# Side-chain replacements in a nanobody designed against a STAS domain-containing protein

The target is a bacterial STAS domain-containing protein.

Target sequence: MNLALNSSSLTSELAPGVSKPSTIVLQPSGALDRESREHFQQTLEEALDQAIEGVIVDLIWVEAIDAEGVTALVAGIEKAASLGKAISFQSMSHSTRIAMEAEWDRQRAIRFGSWSDRFKADLEHFLDNLAQ

Starting nanobody, numbered sequentially along the chain: EVQLVESGGGLVQPGGSLRLSCAASGFTLQLYIMSWVRQAPGKGLEWVSYIDNIGGSTNYADSVKGRFTISRDNSKNTLYLQMNSLRAEDTASYYCARVSNVRPEFDVWGQGTLVTVSS

Folding the sequences together gives this model.
């Protein structure tokens, strides 16, 4: 897989001499499947560690994604959250986007209910904060 | 400094259109779920729409489906709400808000922009 590092135009604040990027763009290539999953996850984790804010995963060069690949992408979301970092995806096919949402909802439904219930809770929490 | 600034509100006739903008600074808009929320005069908050960070999927409140479109321009770090076929009940202050990636809450809010739909 190919790794694209550091879009230098994506910065929040940099002191002179600081080289740590605010956001890293990854562009994996080839197939994202069981055989490539571990390498992808390691590469993503390294990028999340290096980035100040987070990582954009650009799937423009990914030729195929199977169920193991979708699981790897969703695991990246969990990993970013555990590190207090942000993650997003671009150049995602319609079918991949549907599979990502379904896999994420499945994992969250096991633990916390559906994705739609998460959004309802966010609004309720916001309303509670405003009441003060 | 993380900041959201809304603009584009104003007075419009029923059936008219407006486009709201929300300029983000201090963070990369694309990395977050972003939402529009509105508050009609004398009423509580109403969620309007969101756009997610998993491929840019969108969702809308039933009251605005088919009339409003949320979008973003990543190169300008700006969120938009296109509002068509406006009705008197759309009169409200419109806020953009960032969804936290760690807790189920909105963690950054803009100041709001007023939309008045009146004959």
């Amino acid at each position: 897989m190919n790794l694209a590092l550091n879009s230098s135009s994506l910065t929040s604040e940099l002191a002179p001499g600081v080289s740590k990027p605010s956001t890293i763009v990854l562009q994996p290539s080839g197939a994202l499947d069981r055989e490539s999953r571990e390498h992808f996850q390691q590469t993503l984790e390294e990028a999340l560690d290096q980035a100040i804010e987070g990582v954009i995963v650009d799937l423009i060069w990914v030729e195929a994604i199977d169920a193991e690949g979708v699981t790897a992408l969703v695991a990246g979301i969990e990993k970013a959250a555990s590190l207090g970092k942000a993650i997003s995806f671009q150049s995602m096919s319609h079918s991949t986007r549907i599979a990502m949402e379904a896999e994420w909802d499945r994992q969250r439904a096991i633990r916390f209910g559906s994705w739609s219930d998460r959004f309802k809770a966010d609004l309720e929490h916001f309303l509670d904060n405003l009441a003060q | 400094e993380v900041q959201l600034v809304e603009s584009g509100g104003g007075l419009v006739q029923p059936g008219g259109s407006l486009r709201l903008s929300c300029a983000a600074s201090g963070f990369t808009l694309q990395l977050y779920i972003m939402s529009w929320v509105r508050q009609a005069p004398g009423k509580g908050l109403e969620w309007v729409s969101y756009i997610d960070n998993i491929g840019g999927s969108t969702n809308y409140a039933d009251s605005v489906k088919g009339r409003f479109t949320i979008s973003r321009d990543n190169s300008k770090n700006t969120l938009y709400l296109q509002m068509n076929s406006l009705r008197a009940e759309d009169t409200a202050s419109y806020y953009c808000a960032r969804v936290s990636n760690v807790r189920p809450e909105f963690d950054v809010w803009g100041q709001g922009t007023l939309v008045t739909v009146s004959s």

All structures and binding outcomes here are computed predictions, not measurements.

## G26Q and I54A

Together, G26Q and I54A appear strongly detrimental to predicted binding. In the starting binder, G26 of CDR1 has no lasting contact with the target, whereas I54 of CDR2 rests against the target's I77, F89 and M100. The variant cannot be placed reliably. Shortening I54 probably sacrifices hydrophobic packing, although the loss of a flexible glycine may also contribute.

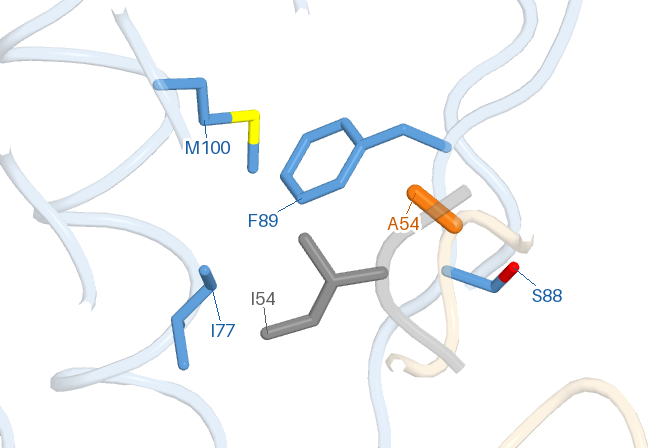
I54A, with the old side chain in gray, the new one in orange and target residues I77, S88, F89 and M100 in blue. Only one of the repeated predictions is pictured each time, with dashes for its possible hydrogen bonds; some don't hold up in repeat predictions, and the text doesn't count them.

## Q30T and N101Q

The Q30T/N101Q variant is predicted to engage the target less strongly than the parent sequence, the best design so far. The binder's Q30, in CDR1, lies against target I56 and hydrogen-bonds to Q90, with a backbone bond to S88. N101, in CDR3, only grazes target K85 and A86. Threonine may be too short to reach Q90, but the new arrangement is uncertain and neither replacement is tested alone.

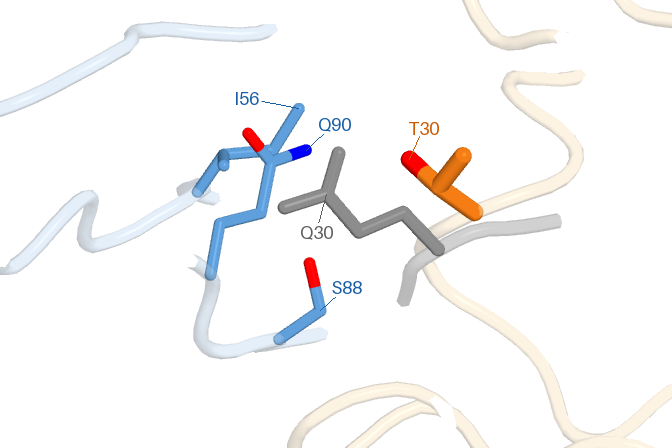
Q30T beside target residues I56, S88 and Q90.

## L31Y and S57E

L31Y with S57E is expected to lower affinity sharply. L31 of CDR1 nestles among target E53, G54, A86 and I87, while S57 of CDR2 hydrogen-bonds to target R97. No dependable complex emerges. Tyrosine may crowd the leucine's site, and any attraction between the new glutamate and R97 seems insufficient to compensate.

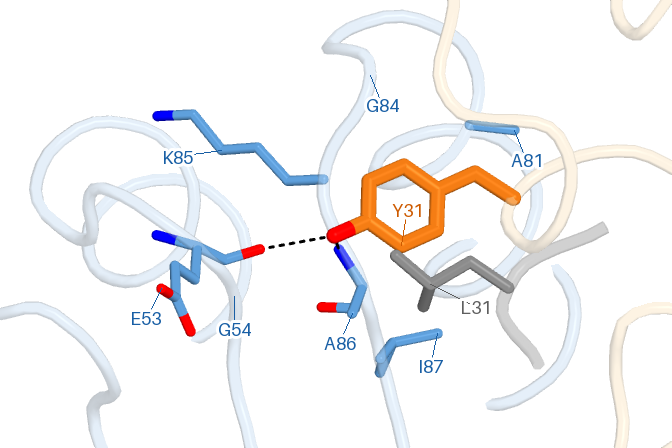
L31Y among target residues including E53, G54, A86 and I87.

## L31M

The L31M variant's affinity is estimated to be lower than that of the parent sequence. Its binding geometry is unresolved. Because methionine is also hydrophobic, the result suggests that the site around target G54 and A86 prefers leucine's compact, branched shape to a longer, more flexible chain.

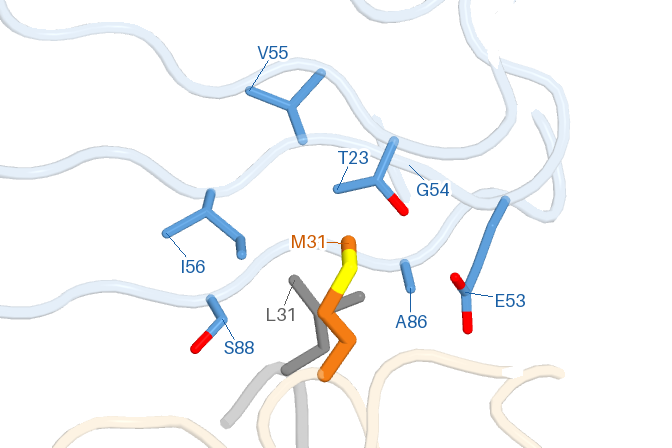
L31M with target residues including E53, G54, I56 and A86.

## N53Q and I54M

Predicted binding after N53Q and I54M is far worse than that of the parent sequence. The binder's N53, in CDR2, hydrogen-bonds to the backbone of target I87, contacts S88 and pairs its own backbone with that of F89. Lengthening this residue and its neighbour I54 could disturb the close fit along the target strand, though there is no trustworthy structure to confirm it.

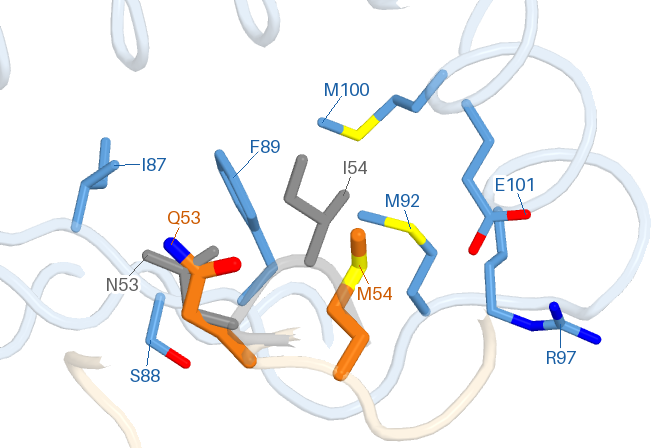
N53Q and I54M near target residues I87, S88, F89, M92 and M100.

## V99L and V102S

V99L and V102S together appear beneficial to predicted binding. Both lie in CDR3. V99 has no stable target partner, whereas the longer L99 just reaches target F119, and S102 gives up valine's faint contact with target G84. Elsewhere, binder D52 gains a salt bridge to target R97. The local changes are small, so the benefit may be indirect. Both replacements enter the parent sequence.

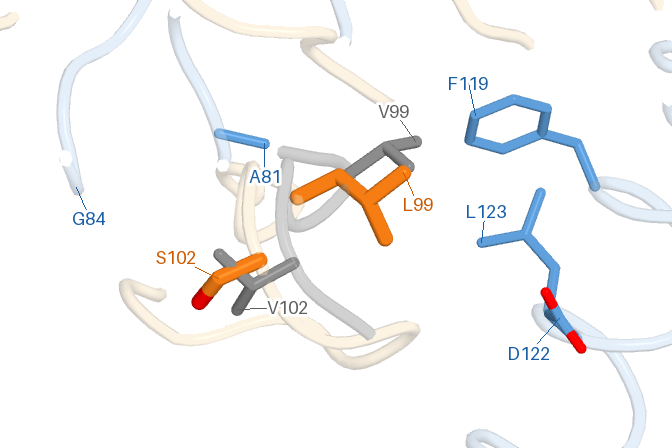
V99L and V102S with target residues A81, G84, F119, D122 and L123.

## I54F and F106R

The I54F/F106R variant is modelled as engaging the target less strongly than the parent sequence. Like isoleucine, F54 contacts target F89, R97, M100 and W115, but it exchanges M92 for I77 and E101. In CDR3, F106 lies against target L123 and F126, and arginine finds no lasting partner there. Either the added bulk at position 54 or the lost aromatic packing could be responsible.

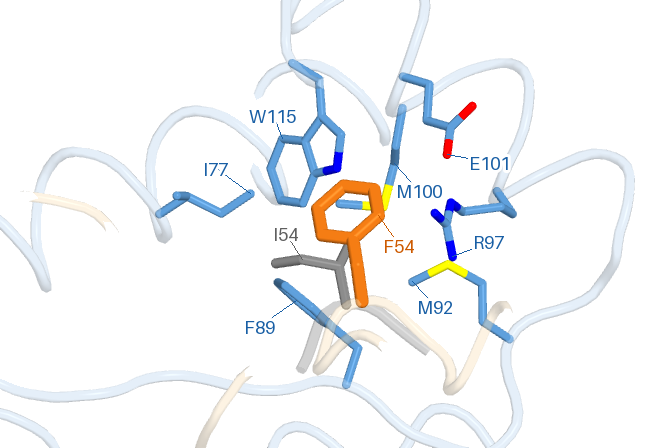
I54F amid target residues I77, F89, M92, R97, M100, E101 and W115.

## F27Y

F27Y is expected to lower affinity substantially. Either ring at this CDR1 position only brushes target E53. However, binder Y32 loses its hydrogen bond to E53, while binder N53 gains a backbone bond to target S88. The added hydroxyl may unsettle CDR1, although these contacts hardly explain so large an effect.

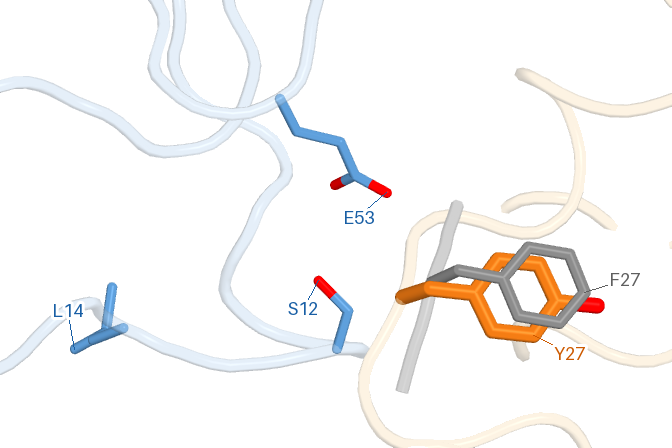
F27Y near target residues S12, L14 and E53.

## E105L and F106R

The E105L/F106R variant's affinity is estimated to be higher than that of the parent sequence. Neither new CDR3 side chain holds a steady contact, and the packing of F106 against target L123 and F126 is again lost. The binder shifts, however: its framework W47 and CDR2 Y50 now meet target K120, and Y50 hydrogen-bonds to the backbone of target S116. The gain plausibly comes from this repositioning. F106R has now appeared with opposite outcomes in different pairs, so its own contribution is unclear. Both replacements are carried forward.

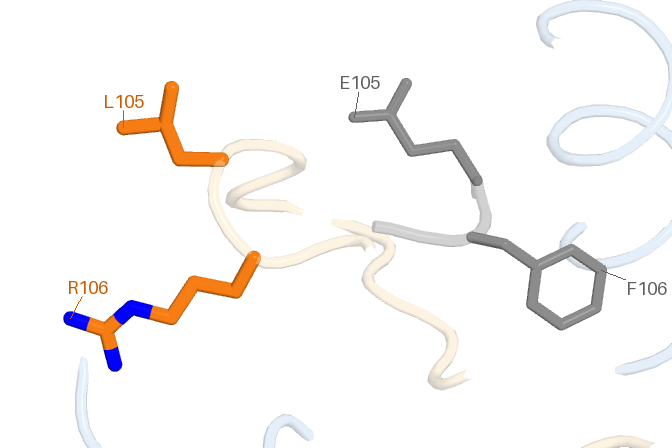
E105L and F106R, with the old binder overlaid on the new pose and no target residue near enough to draw.

## N101W

Computed binding after N101W is far worse than that of the parent sequence. N101 has no persistent target contact at this stage, whereas the tryptophan reaches target W115. The binder moves, and its Y50 loses both the bond to target S116 and the packing against K120. The bulky ring seems to gain its contact at the expense of more useful ones.

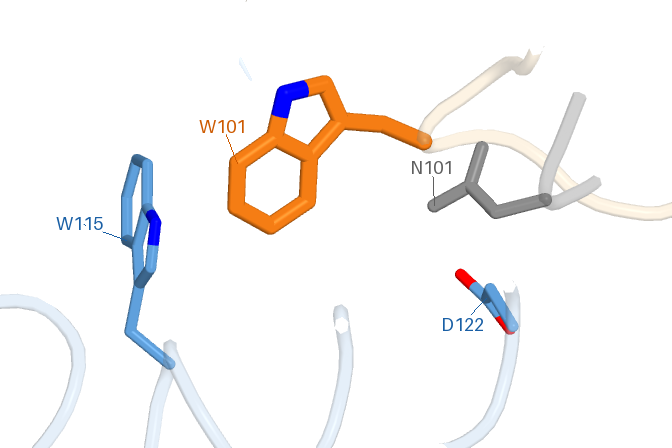
N101W with target residues W115 and D122, the old binder overlaid on the new pose.

## Y50T

Y50T appears highly detrimental to predicted binding. The tyrosine spans target S116, F119 and K120 and bonds to the S116 backbone, while threonine retains only F119. As the binder shifts, its L45, W47 and D52 lose their packing against target L127, K120 and F119, respectively. The long, hydroxyl-tipped ring probably holds this face of the nanobody against the target's helical surface.

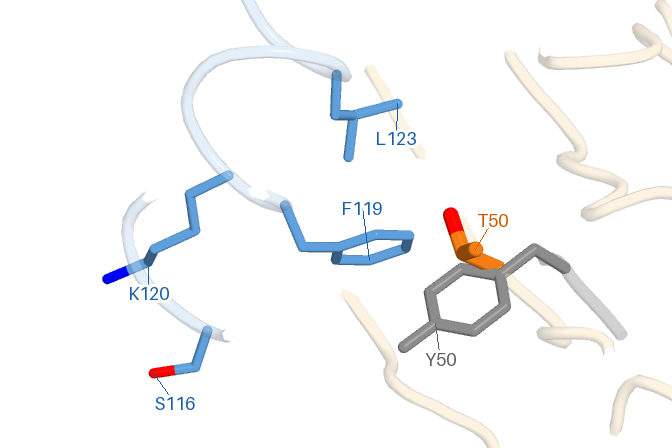
Y50T beside target residues S116, F119, K120 and L123.

## Y32R

The Y32R variant is predicted to engage the target about as strongly as the parent sequence. In CDR1, tyrosine's hydrogen bond and packing with target E53 give way to a salt bridge, and binder I54 gains packing against target R97. One favorable interaction with the carboxylate apparently substitutes for another. The parent sequence keeps Y32.

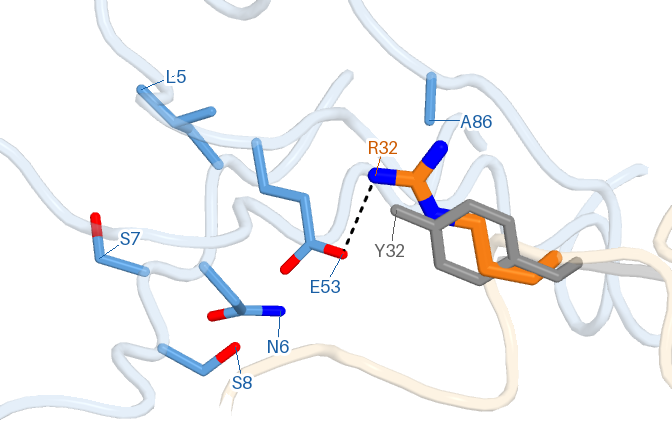
Y32R with target residues including E53 and A86.

## Q30Y

Q30Y is expected to lower affinity for the target. The backbone bond to target S88 survives, but the contact with I56 disappears, and the ring leans on Q90 without hydrogen-bonding to it. New contacts between binder W47 and target E124 seem not to make up the difference. As with the earlier threonine variant, the result fits a preference for glutamine's reach and amide group.

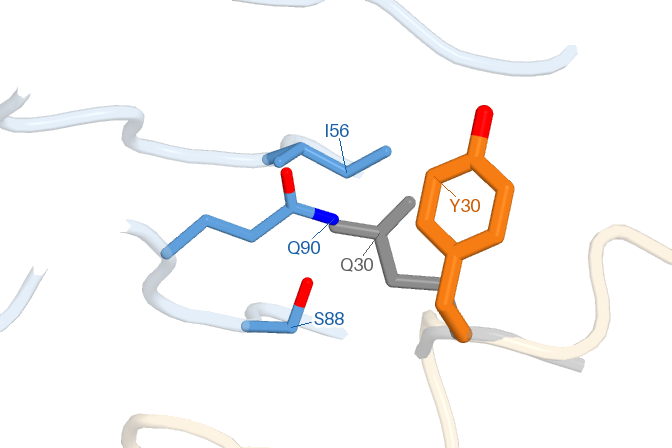
Q30Y beside target residues I56, S88 and Q90.

## F27Y and I54Y

The F27Y/I54Y variant's affinity is estimated to be far below that of the parent sequence. Binder I54 sits among target F89, M92, W115 and F119, where tyrosine may be too large or polar, but the variant has no reliable placement. F27Y was already strongly unfavorable alone in an earlier parent, so the effect of I54Y remains open.

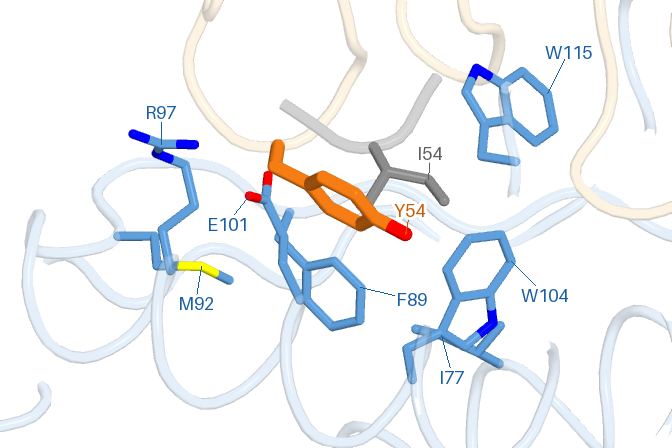
I54Y among target residues including F89, M92, R97 and W115.

## N53H

Predicted binding after N53H is better than that of the parent sequence. Histidine preserves the contact with target S88 and the backbone pairing with F89. It gives up the hydrogen bond to target I87 but reaches F119, while binder L31 loses contact with target I56. The imidazole ring may help by bridging the target's strand and helix. H53 joins the parent sequence.

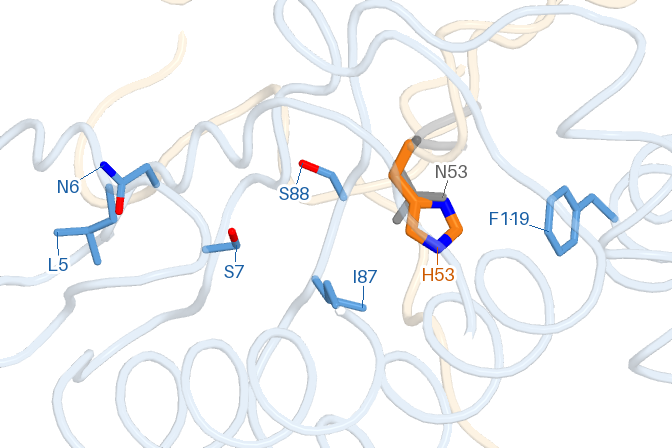
N53H with target residues including I87, S88 and F119.

## Y50R

Y50R appears severely detrimental to modelled binding. Arginine merely skims target W115, abandoning tyrosine's contacts with S116, F119 and K120. In the shifted complex, binder I33, V37 and L45 part from target F119, L127 and L130, respectively. Some new packing forms, but binder D52 approaches the like-charged target E101. Taken with Y50T, this suggests that neither length nor a hydroxyl alone can stand in for tyrosine.

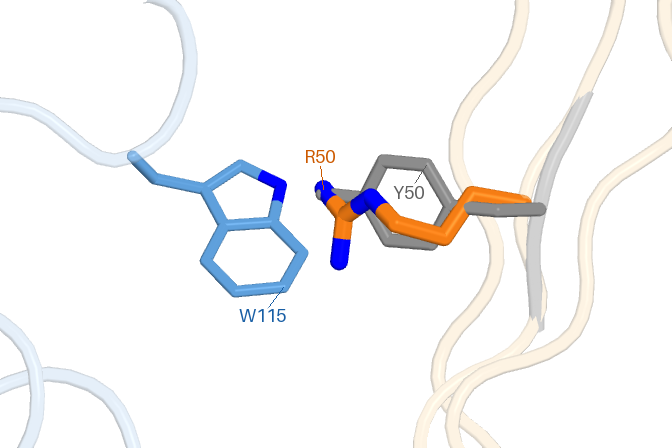
Y50R and target residue W115, with the old binder overlaid on the new pose.

## D52N and H53I

The D52N/H53I variant is computed to engage the target about as strongly as the parent sequence. N52 trades aspartate's salt bridge to target R97 and contact with F119 for a hydrogen bond to E101. I53 keeps the interactions with target S88 and F89 but exchanges F119 for I77 and W104. The binder shifts, gaining packing through L31 and I54 and losing some through Q30, L45 and W47. These changes seem to cancel, and the pair is not retained.

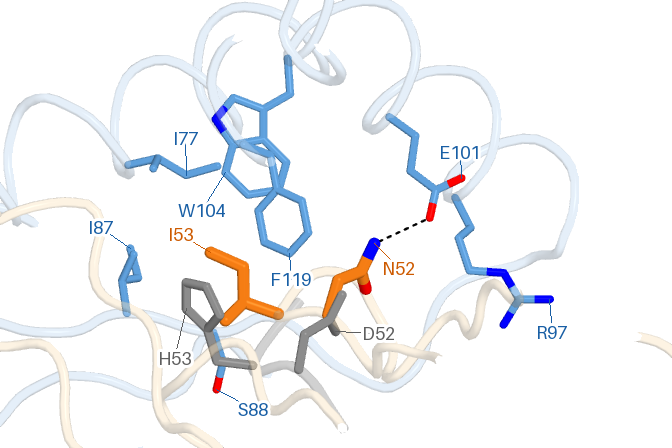
D52N and H53I with target residues including I77, S88, R97, E101, W104 and F119.

## The design carrying N53H, V99L, V102S, E105L and F106R

The best design overall combines these five replacements. It is predicted to bind far better than the starting nanobody, through a confidently modelled interface.

Final sequence: EVQLVESGGGLVQPGGSLRLSCAASGFTLQLYIMSWVRQAPGKGLEWVSYIDHIGGSTNYADSVKGRFTISRDNSKNTLYLQMNSLRAEDTASYYCARLSNSRPLRDVWGQGTLVTVSS

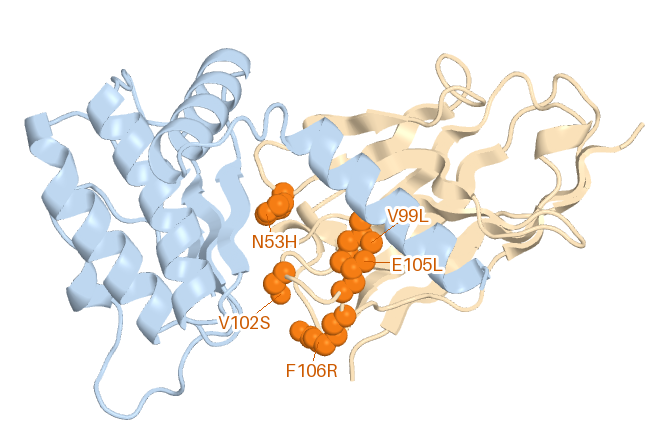
The final complex, with the target in pale blue, the binder in pale orange and side chains that differ from the start as orange spheres.

Along the target's strands and the adjoining loop, the predictions favor closely fitting side chains. In CDR1, T28 and Y32 donate hydrogen bonds to target E53, with arginine an acceptable alternative at 32. Glutamine at 30 reaches target Q90, and leucine at 31 fits against target G54, A86 and I87. In CDR2, position 53 pairs with the backbone of target F89, and histidine is preferred there to asparagine. Isoleucine at 54 meets target F89, M92 and W115. Binder D52 pairs with target R97, although N52 with I53 serves about equally well.

On the target's helical surface, the predictions favor tyrosine at binder position 50, against target S116, F119 and K120. Around it, a broad hydrophobic face formed by binder I33, V37, L45, W47, L99, L105 and W109 covers target F119, L123, F126, L127 and L130. The CDR3 replacements are supported only as pairs and may act largely by adjusting how the nanobody sits.

The predictions disfavor tyrosine at binder positions 27 and 30, methionine at 31, threonine or arginine at 50, and tryptophan at 101. Every variant that replaces I54 also fares worse, though always alongside a second replacement, so isoleucine remains the best-supported choice there.